# Designing a minibinder against a DUF465 domain-containing protein

The target was a DUF465 domain-containing protein from Pseudomonadota.

Target sequence: MGQPIDPEQLSRLVSRLAELRQEHRDLDAAIARLQRDLQADELLLKRMKKRKLALKDQIAWIENRLIPDEPA

Starting minibinder: SDDEEVDDDVEEIIKELIALIIALVANSGGSNGSSILNRIMKKIKMLMNKGVSTNKIKRLFKKYAKKQGVSKKEIDKYMDILEIIILVVKNQ

Predicted complex (target, then binder):
Amino acid sequence: MGQPIDPEQLSRLVSRLAELRQEHRDLDAAIARLQRDLQADELLLKRMKKRKLALKDQIAWIENRLIPDEPA
Amino acid sequence: SDDEEVDDDVEEIIKELIALIIALVANSGGSNGSSILNRIMKKIKMLMNKGVSTNKIKRLFKKYAKKQGVSKKEIDKYMDILEIIILVVKNQ
């Protein structure tokens, strides 16, 4: 991908990335709280961690689109 | 405490940057997003040209957003957007 992203698409990707990062932070905090709970639901915790990994993958994809590893 | 005097021009640009990032978030998916993003990038470039470091931009943004009553959760979101856009500007 050597071409600049369309400005409207760039704006959408920035906004989407910010949303995903916020969801990841919220989920990370929720997981941490649940792990300290002696009666934590292990299935719920497993699902939350799976969602966190999915968010990390989506975040990485968008970050690479916005800030590629190659020098300009 | 704030240990540096902030130039009036820098303060105004930071306040405009806050308003623009709030507008960008509110406009998510709308047709004005690219115009808002371009204005944000221009403001960041102006600050960099005035010698304001990226750490100072972030610090001032947080300071003035808090003073305007923006919640901590919203500040975290806007700071993340600011960081992303700074990285985009630096890679141009």
């Amino acid at each position: 991908m050597g071409q600049p992203i369309d400005p409207e698409q760039l704006s959408r990707l920035v906004s989407r990335l910010a949303e995903l990062r916020q969801e990841h932070r919220d989920l990370d905090a929720a997981i941490a709280r649940l792990q300290r709970d002696l009666q934590a639901d292990e299935l719920l915790l497993k699902r939350m961690k799976k969602r966190k990994l999915a968010l990390k993958d989506q975040i990485a994809w968008i970050e690479n689109r916005l800030i590629p590893d190659e020098p300009a | 405490s704030d240990d540096e005097e902030v130039d009036d021009d820098v303060e105004e640009i930071i306040k405009e940057l806050i308003a623009l990032i709030i507008a960008l978030v509110a406009n998510s998916g709308g047709s004005n997003g690219s115009s808002i993003l371009n204005r944000i990038m221009k403001k960041i470039k102006m600050l960099m040209n005035k010698g304001v470091s990226t750490n100072k931009i972030k610090r001032l943004f947080k300071k003035y957003a808090k003073k305007q009553g923006v919640s901590k959760k919203e500040i975290d979101k806007y700071m993340d957007i600011l960081e992303i856009i700074i990285l985009v500007v630096k890679n141009q």

All structures and binding outcomes here are computer predictions rather than laboratory measurements.

## Variant 1: Arg37, Phe81 and Phe87

The first variant gave the binder arginine in place of Leu37 and phenylalanine in place of both Ile81 and Leu87. It scored below the starting design, the initial baseline, and could not be placed reliably on the target. The original side chains had rested against the target: Leu37 on Leu10 and Ser11, Ile81 on Ala18, and Leu87 on Ile67. A charge beside Leu10 or the bulkier rings may have spoiled that fit.

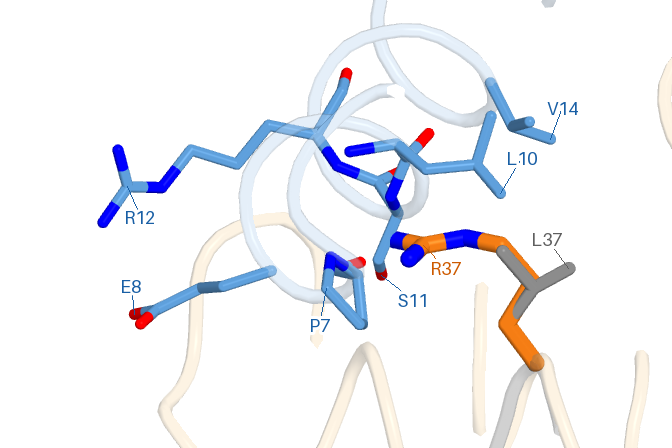
Arginine in place of Leu37 near target Leu10 and Ser11, overlaid on the baseline pose, with the old side chain gray, the new one orange and target residues blue. These views use one predicted model apiece and draw its polar contacts as dashes; the text follows the consensus of the predictions, so the two can differ.

## Variant 2: Val24, Ala28, Met33 and Glu37

Valine in place of Leu24, alanine in place of Ser28, methionine in place of Gly33 and glutamate in place of Leu37 were together predicted to be harmful. The binding arrangement became uncertain. Leu24 and Ser28 had only grazed the target, but Gly33 had made a backbone hydrogen bond to its Ser11, where a long side chain might not fit. Glutamate also brought a charge to the oily contact with target Leu10.

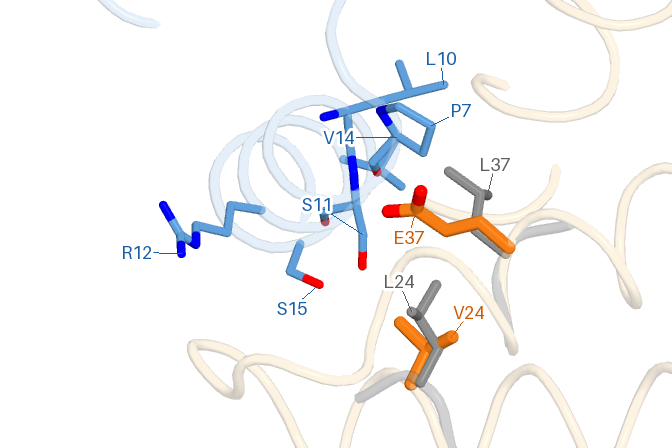
Glu37 and Val24 overlaid on the baseline pose, near target Leu10, Ser11 and Val14.

## Variant 3: Gln73, Ser76 and Glu80

With glutamine in place of Lys73, serine in place of Asp76 and glutamate in place of Asp80, the changes were predicted to be harmless but no help, so the baseline stayed. Positions 73 and 76 had no lasting target contact before or after. Glu80 kept the salt bridges to target Arg21 and Arg25 and also reached Ala18, suggesting that either acid could serve here.

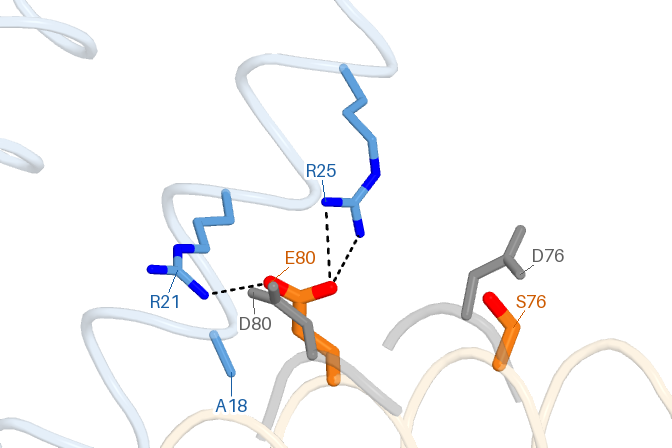
Glu80 and Ser76 with target Ala18, Arg21 and Arg25.

## Variant 4: Gln24, Thr28 and Phe80

Next came glutamine in place of Leu24, threonine in place of Ser28 and phenylalanine in place of Asp80, a combination expected to hurt. No dependable complex emerged. Phenylalanine cannot form Asp80's salt bridges to the target's arginines, a plausible cause, though the replacements near target Ser11 and Ser15 may have contributed.

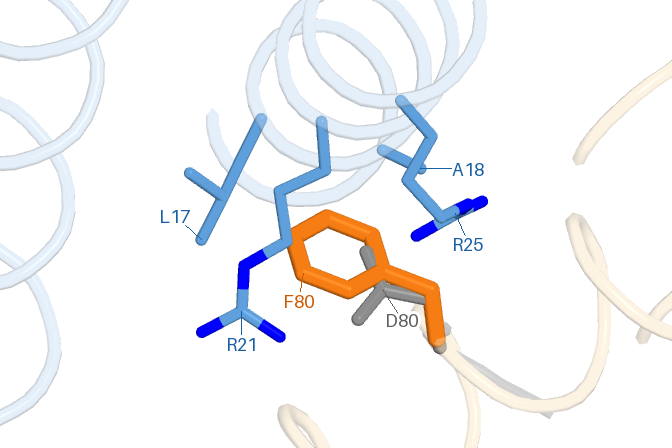
Phe80 overlaid on the baseline pose, beside target Arg21 and Arg25.

## Variant 5: Ile33, Ile73 and Leu81

A variant with isoleucine in place of both Gly33 and Lys73, and leucine in place of Ile81, scored below the baseline. Its position on the target was unclear. A branched side chain may have crowded the spot where Gly33 approached target Ser11, and leucine may have fitted Ala18 differently despite matching isoleucine in size.

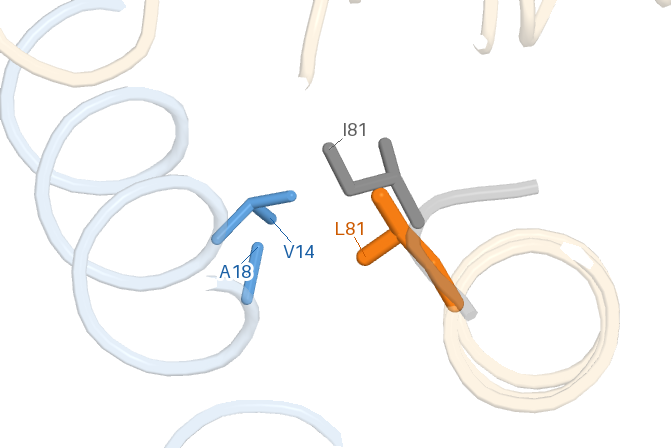
Leucine in place of Ile81, with target Val14 and Ala18.

## Variant 6: Ala24, Met80 and Ala84

Alanine in place of both Leu24 and Ile84, plus methionine in place of Asp80, was predicted to be harmful. The model settled on no clear binding mode. Ile84 had nestled against target Val14, Leu17 and Arg21, a surface that alanine is probably too short to cover, while methionine removed the neighboring negative charge.

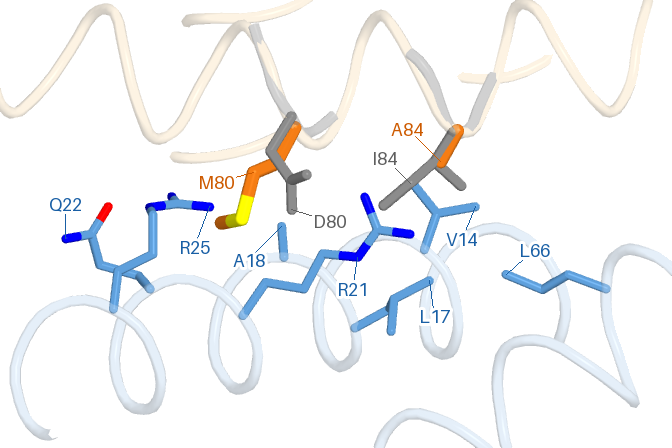
Ala84 and Met80 overlaid on the baseline pose, near target Val14, Leu17, Arg21 and Arg25.

## Variant 7: Phe24, Pro26 and His70

Phenylalanine in place of Leu24, proline in place of Ala26 and histidine in place of Val70 scored far above the starting design, and this variant became the baseline. Where leucine had merely brushed target Ser11, the broad ring lay against both Ser11 and Val14. The binder's unchanged Ser28 also gained a backbone hydrogen bond to Ser11 and a hydrogen bond to Ser15.

Better filling of this surface by Phe24 was the most visible explanation. The binder's Pro26 and His70 made no regular target contact, but they could have helped by shaping its fold.

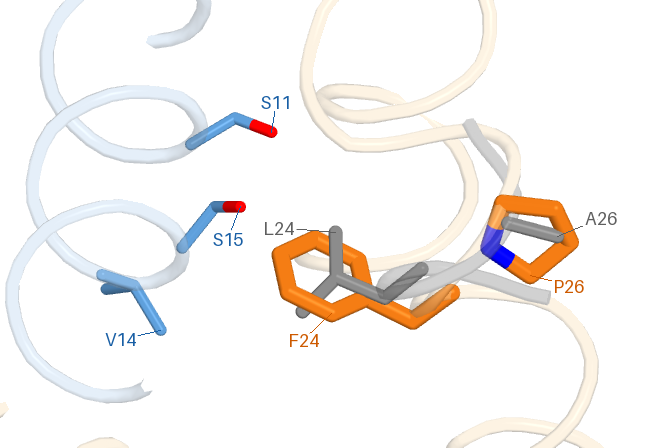
Phe24 and Pro26 of the binder, with target Ser11, Val14 and Ser15.

## Variant 8: Ala31, Tyr34, Tyr73 and Val84

This variant carried alanine in place of Ser31, tyrosine in place of both Ser34 and Lys73, and valine in place of Ile84. It was expected to hurt. Ala31 stayed at the fringe, but Tyr34 lost position 34's contact with target Glu8, the shorter Val84 no longer reached Ala18, and Phe24 slipped off Ser11. These losses apparently outweighed new links from Tyr73 to target Gln22, Glu83 to Arg21 and Val88 to Leu66.

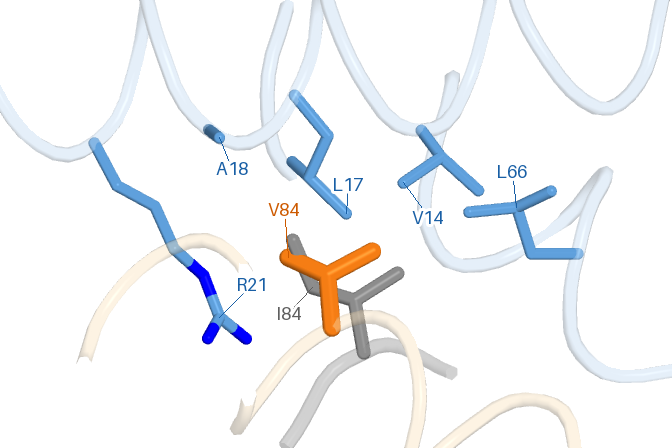
Valine in place of Ile84, with target Val14, Leu17, Ala18 and Arg21.

## Variant 9: Asn24, Gly31, Glu80 and Leu84

Asparagine in place of Phe24, glycine in place of Ser31, glutamate in place of Asp80 and leucine in place of Ile84 were predicted to be very harmful. The complex could not be modelled with confidence. Glu80 had been tolerated earlier, so likelier causes were the small polar residue replacing the ring over target Val14 and the altered branching at position 84.

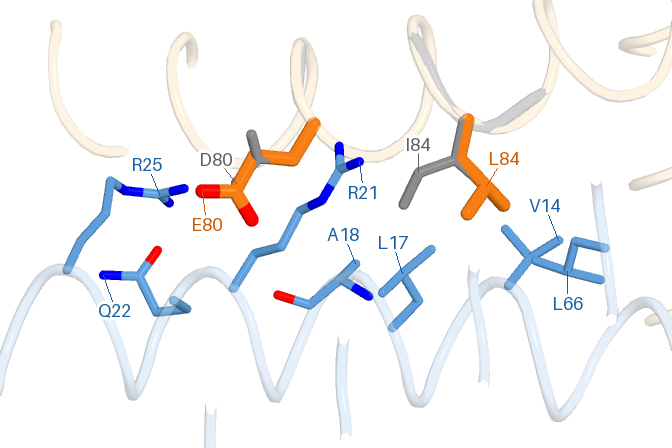
Leu84 and Glu80 overlaid on the baseline pose, near target Val14, Leu17, Arg21 and Arg25.

## Variant 10: Asp32, Ala34 and Arg87

Aspartate in place of Asn32, alanine in place of Ser34 and arginine in place of Leu87 scored level with the baseline and were not kept. Position 32 stayed out of contact, and Ala34 sat against target Pro7 and Glu8 as serine had. Arg87 kept the contact with Ile67 and formed a salt bridge to Glu63, while the binder's Asp80 and Glu83 paired with target Arg21. However, Arg87 also lay near that arginine, and repulsion may have offset the gains.

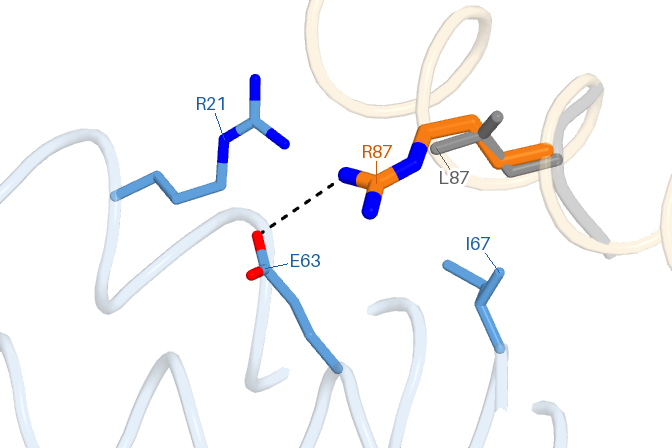
Arginine in place of Leu87, with target Arg21, Glu63 and Ile67.

## Variant 11: Pro24, Gln37, Gln80 and Asp83

With proline in place of Phe24, glutamine in place of both Leu37 and Asp80, and aspartate in place of Glu83, the variant scored far below the baseline. No trustworthy arrangement was found. It had given up the ring against target Val14, the hydrophobic partner of Leu10 and the acid paired with Arg25 all at once. Proline may also have distorted the binder's first helix.

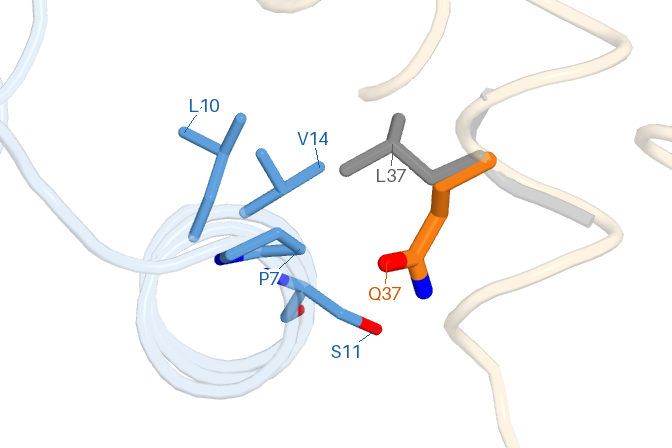
Gln37 overlaid on the baseline pose, near target Leu10 and Ser11.

## Variant 12: Tyr41, Glu80 and Phe87

Tyrosine in place of Met41, glutamate in place of Asp80 and phenylalanine in place of Leu87 were together predicted to be harmful. The contacts did not explain this. Tyr41 made no persistent target contact, Phe87 still leaned on target Ile67, and Glu80 kept the Arg25 salt bridge while adding one to Arg21 and touching Ala18.

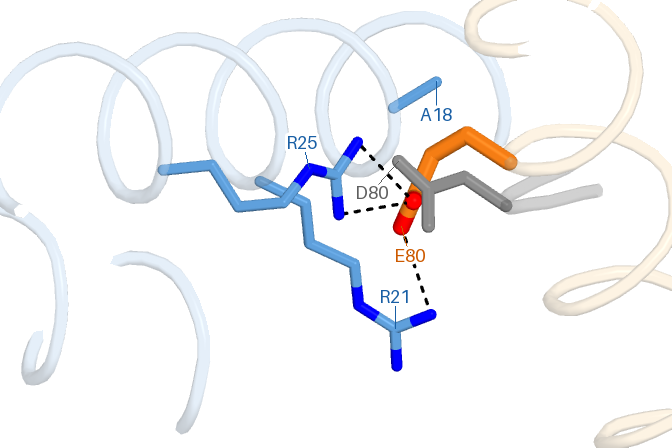
Glutamate in place of Asp80, with target Ala18, Arg21 and Arg25.

## Variant 13: Tyr24, Leu28 and Ser41

Tyrosine in place of Phe24, leucine in place of Ser28 and serine in place of Met41 were expected to hurt badly. Tyr24 stayed against target Val14 and hydrogen-bonded to Ser11, including its backbone. Leu28 touched Ser15 but lost the serine's hydrogen bonds to Ser11 and Ser15, and the binder's Ile85 came away from Val14. Ser41 remained out of contact. The tyrosine's new bonds seemed a poor exchange for what was lost.

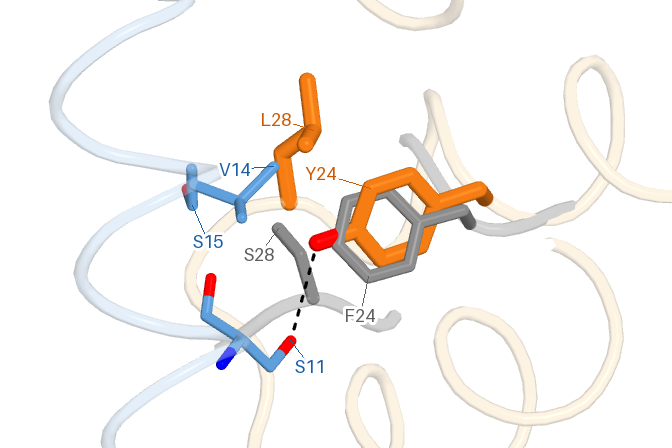
Tyr24 and Leu28 with target Ser11, Val14 and Ser15.

## Variant 14: Glu9, Glu76 and Val85

Glutamate in place of both Asp9 and Asp76, with valine in place of Ile85, was predicted to be helpful, and all three replacements entered the baseline. The contacts offered no clear reason: neither glutamate held a consistent target contact in this comparison, and Val85 touched target Val14 less than isoleucine had. Glutamate favors helices more than aspartate does, so the binder's own structure may have benefited.

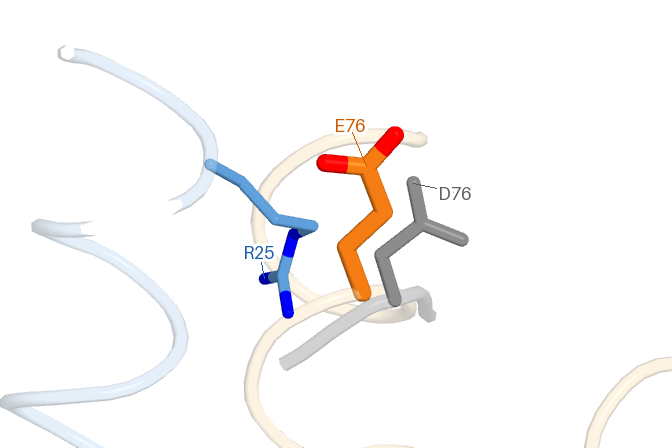
Glutamate in place of Asp76, with target Arg25.

## Variant 15: Gln80, Met84 and Met87

Glutamine in place of Asp80 and methionine in place of both Ile84 and Leu87 scored far below the baseline, leaving the binder's placement in doubt. Neutral glutamine could not keep the salt bridge to target Arg25. Flexible methionines may also have fitted less snugly than Ile84 across target Val14, Leu17, Ala18 and Arg21, or Leu87 against Ile67.

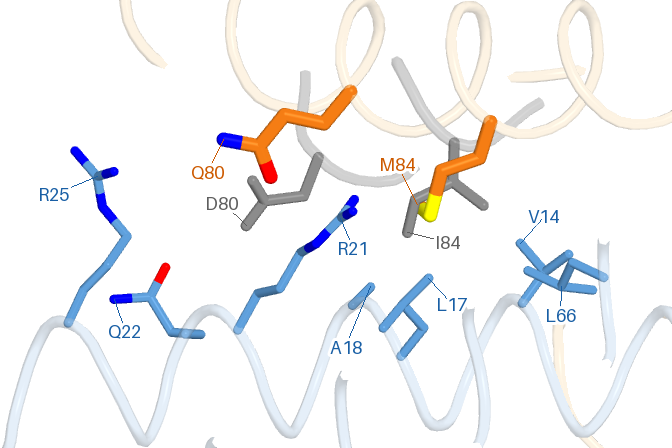
Met84 and Gln80 with target Val14, Leu17, Arg21 and Arg25.

## Variant 16: Tyr24, Tyr37 and Gln41

A variant bearing tyrosine in place of both Phe24 and Leu37, and glutamine in place of Met41, was expected to hurt. Tyr24 again hydrogen-bonded to target Ser11 but no longer lay against Ser15. Tyr37 kept Leu10 and traded Ser11 for Val14, Gln41 lost methionine's faint touch on Leu10, and the binder's Ile84 came off Arg21. The larger side chains may have nudged the binder out of its close fit.

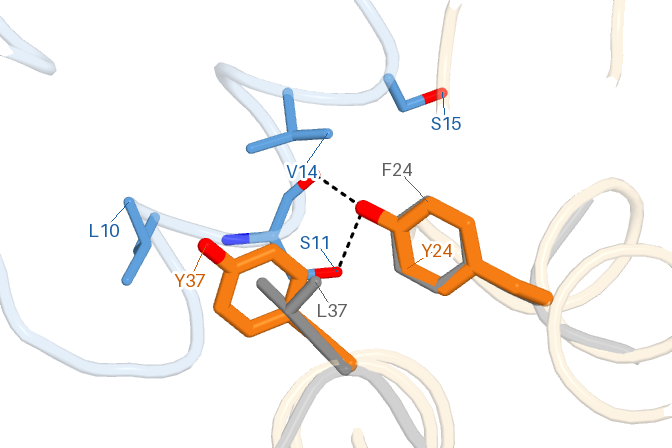
Tyr24 and Tyr37 with target Leu10, Ser11, Val14 and Ser15.

## Variant 17: Val18, Asp83, Arg87 and Ile88

Valine in place of Ile18, aspartate in place of Glu83, arginine in place of Leu87 and isoleucine in place of Val88 scored above the baseline and were all carried forward. Arg87 stayed against target Ile67 and formed salt bridges with Glu63 and Glu70. It still lay near target Arg21, but Asp83 and Asp80 both gained salt bridges to that residue, perhaps easing the repulsion. The larger Ile88 settled against Leu66, which valine had only skimmed, while the binder's Val18 stayed off the interface.

Arg87 had brought no net gain in variant 10, so any benefit from it probably depended on its neighbors.

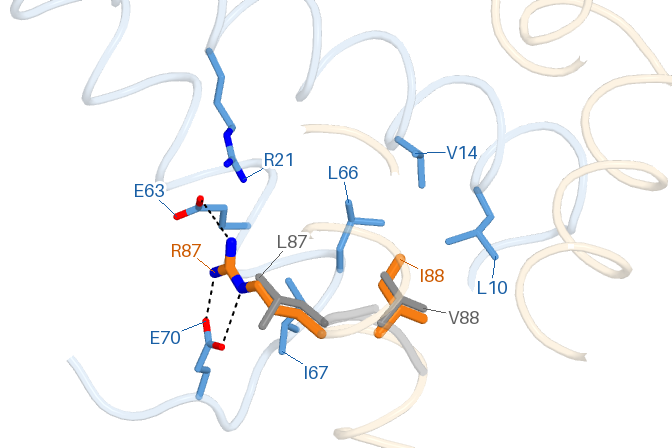
Arg87 and Ile88 with target Arg21, Glu63, Leu66, Ile67 and Glu70.

## Variant 18: Glu24, Asn80, Leu84 and His91

Glutamate in place of Phe24, asparagine in place of Asp80, leucine in place of Ile84 and histidine in place of Asn91 were predicted to be strongly harmful. No well-defined complex remained. A charge replaced the ring over target Val14, and asparagine kept aspartate's shape without its charge for Arg21 and Arg25. Either could have mattered, as could reshaping the side chains that had met target Leu17 and Ile67.

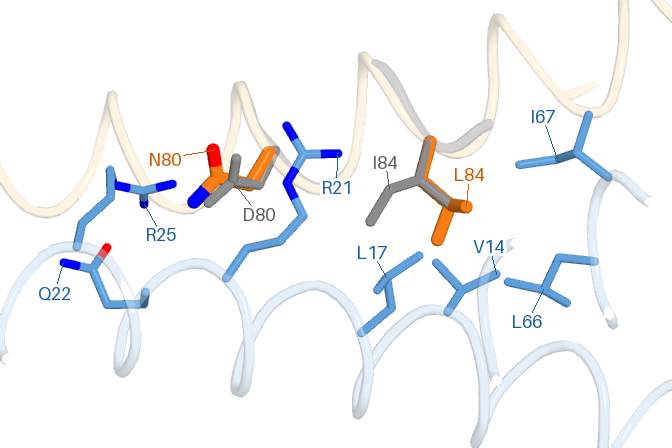
Leu84 and Asn80 overlaid on the baseline pose, near target Val14, Leu17, Arg21 and Arg25.

## Variant 19: Leu24, Asp29 and Arg80

Leucine in place of Phe24, aspartate in place of Gly29 and arginine in place of Asp80 scored far below the baseline. The model could not position this variant reliably. Arg80 would probably be repelled by target Arg21 and Arg25, and leucine had covered less of the target than phenylalanine did. Any effect of Asp29, in a loop that had just grazed target Arg12, could not be separated out.

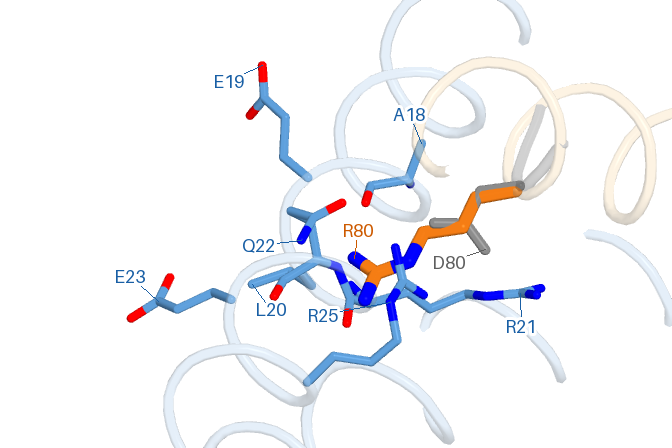
Arg80 overlaid on the baseline pose, beside target Arg21 and Arg25.

## What this target wants from a binder

The best design was variant 17, which included the replacements from variants 7 and 14. It scored far above the start, with a confidently predicted interface.

Final minibinder: SDDEEVDDEVEEIIKELVALIIAFVPNSGGSNGSSILNRIMKKIKMLMNKGVSTNKIKRLFKKYAKKQGHSKKEIEKYMDILDIVIRIVKNQ

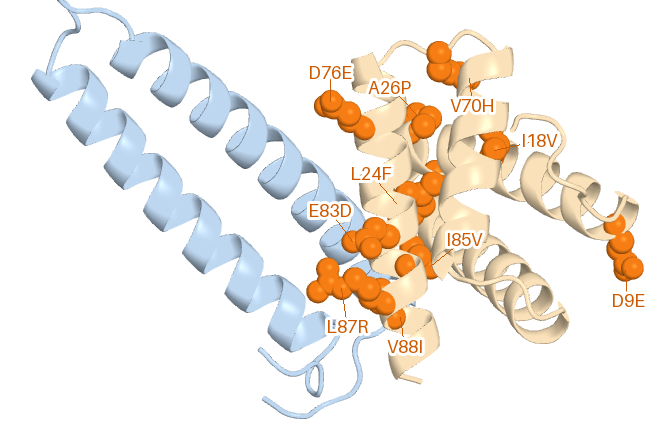
The final complex, with the target pale blue, the binder pale orange and side chains that differ from the start as orange spheres.

Around the target's Leu10, Ser11, Val14 and Ser15, the predictions favored phenylalanine at binder position 24, a small hydrogen-bonding serine at 28 and hydrophobic leucine at 37. Small residues, serine or alanine, suited position 34 against target Pro7 and Glu8.

Along the binder's fourth helix, they favored isoleucine at 84, spanning target Val14, Leu17, Ala18 and Arg21, and acids facing the target's arginines. In the final model, Asp80 paired with Arg21 and Arg25, Asp83 with Arg21 and Glu76 with Arg25, while Lys73 met target Asp26. Farther along, Arg87 reached target Glu63 and Glu70, Ile88 covered Leu66, and Arg87 and Asn91 rested against Ile67.

Since replacements always came in groups, these preferences are inferences. The predictions argued against removing the negative charge at 80, replacing Phe24 or Ile84, putting charged or polar residues at 37, and adding bulk at 28 or 33.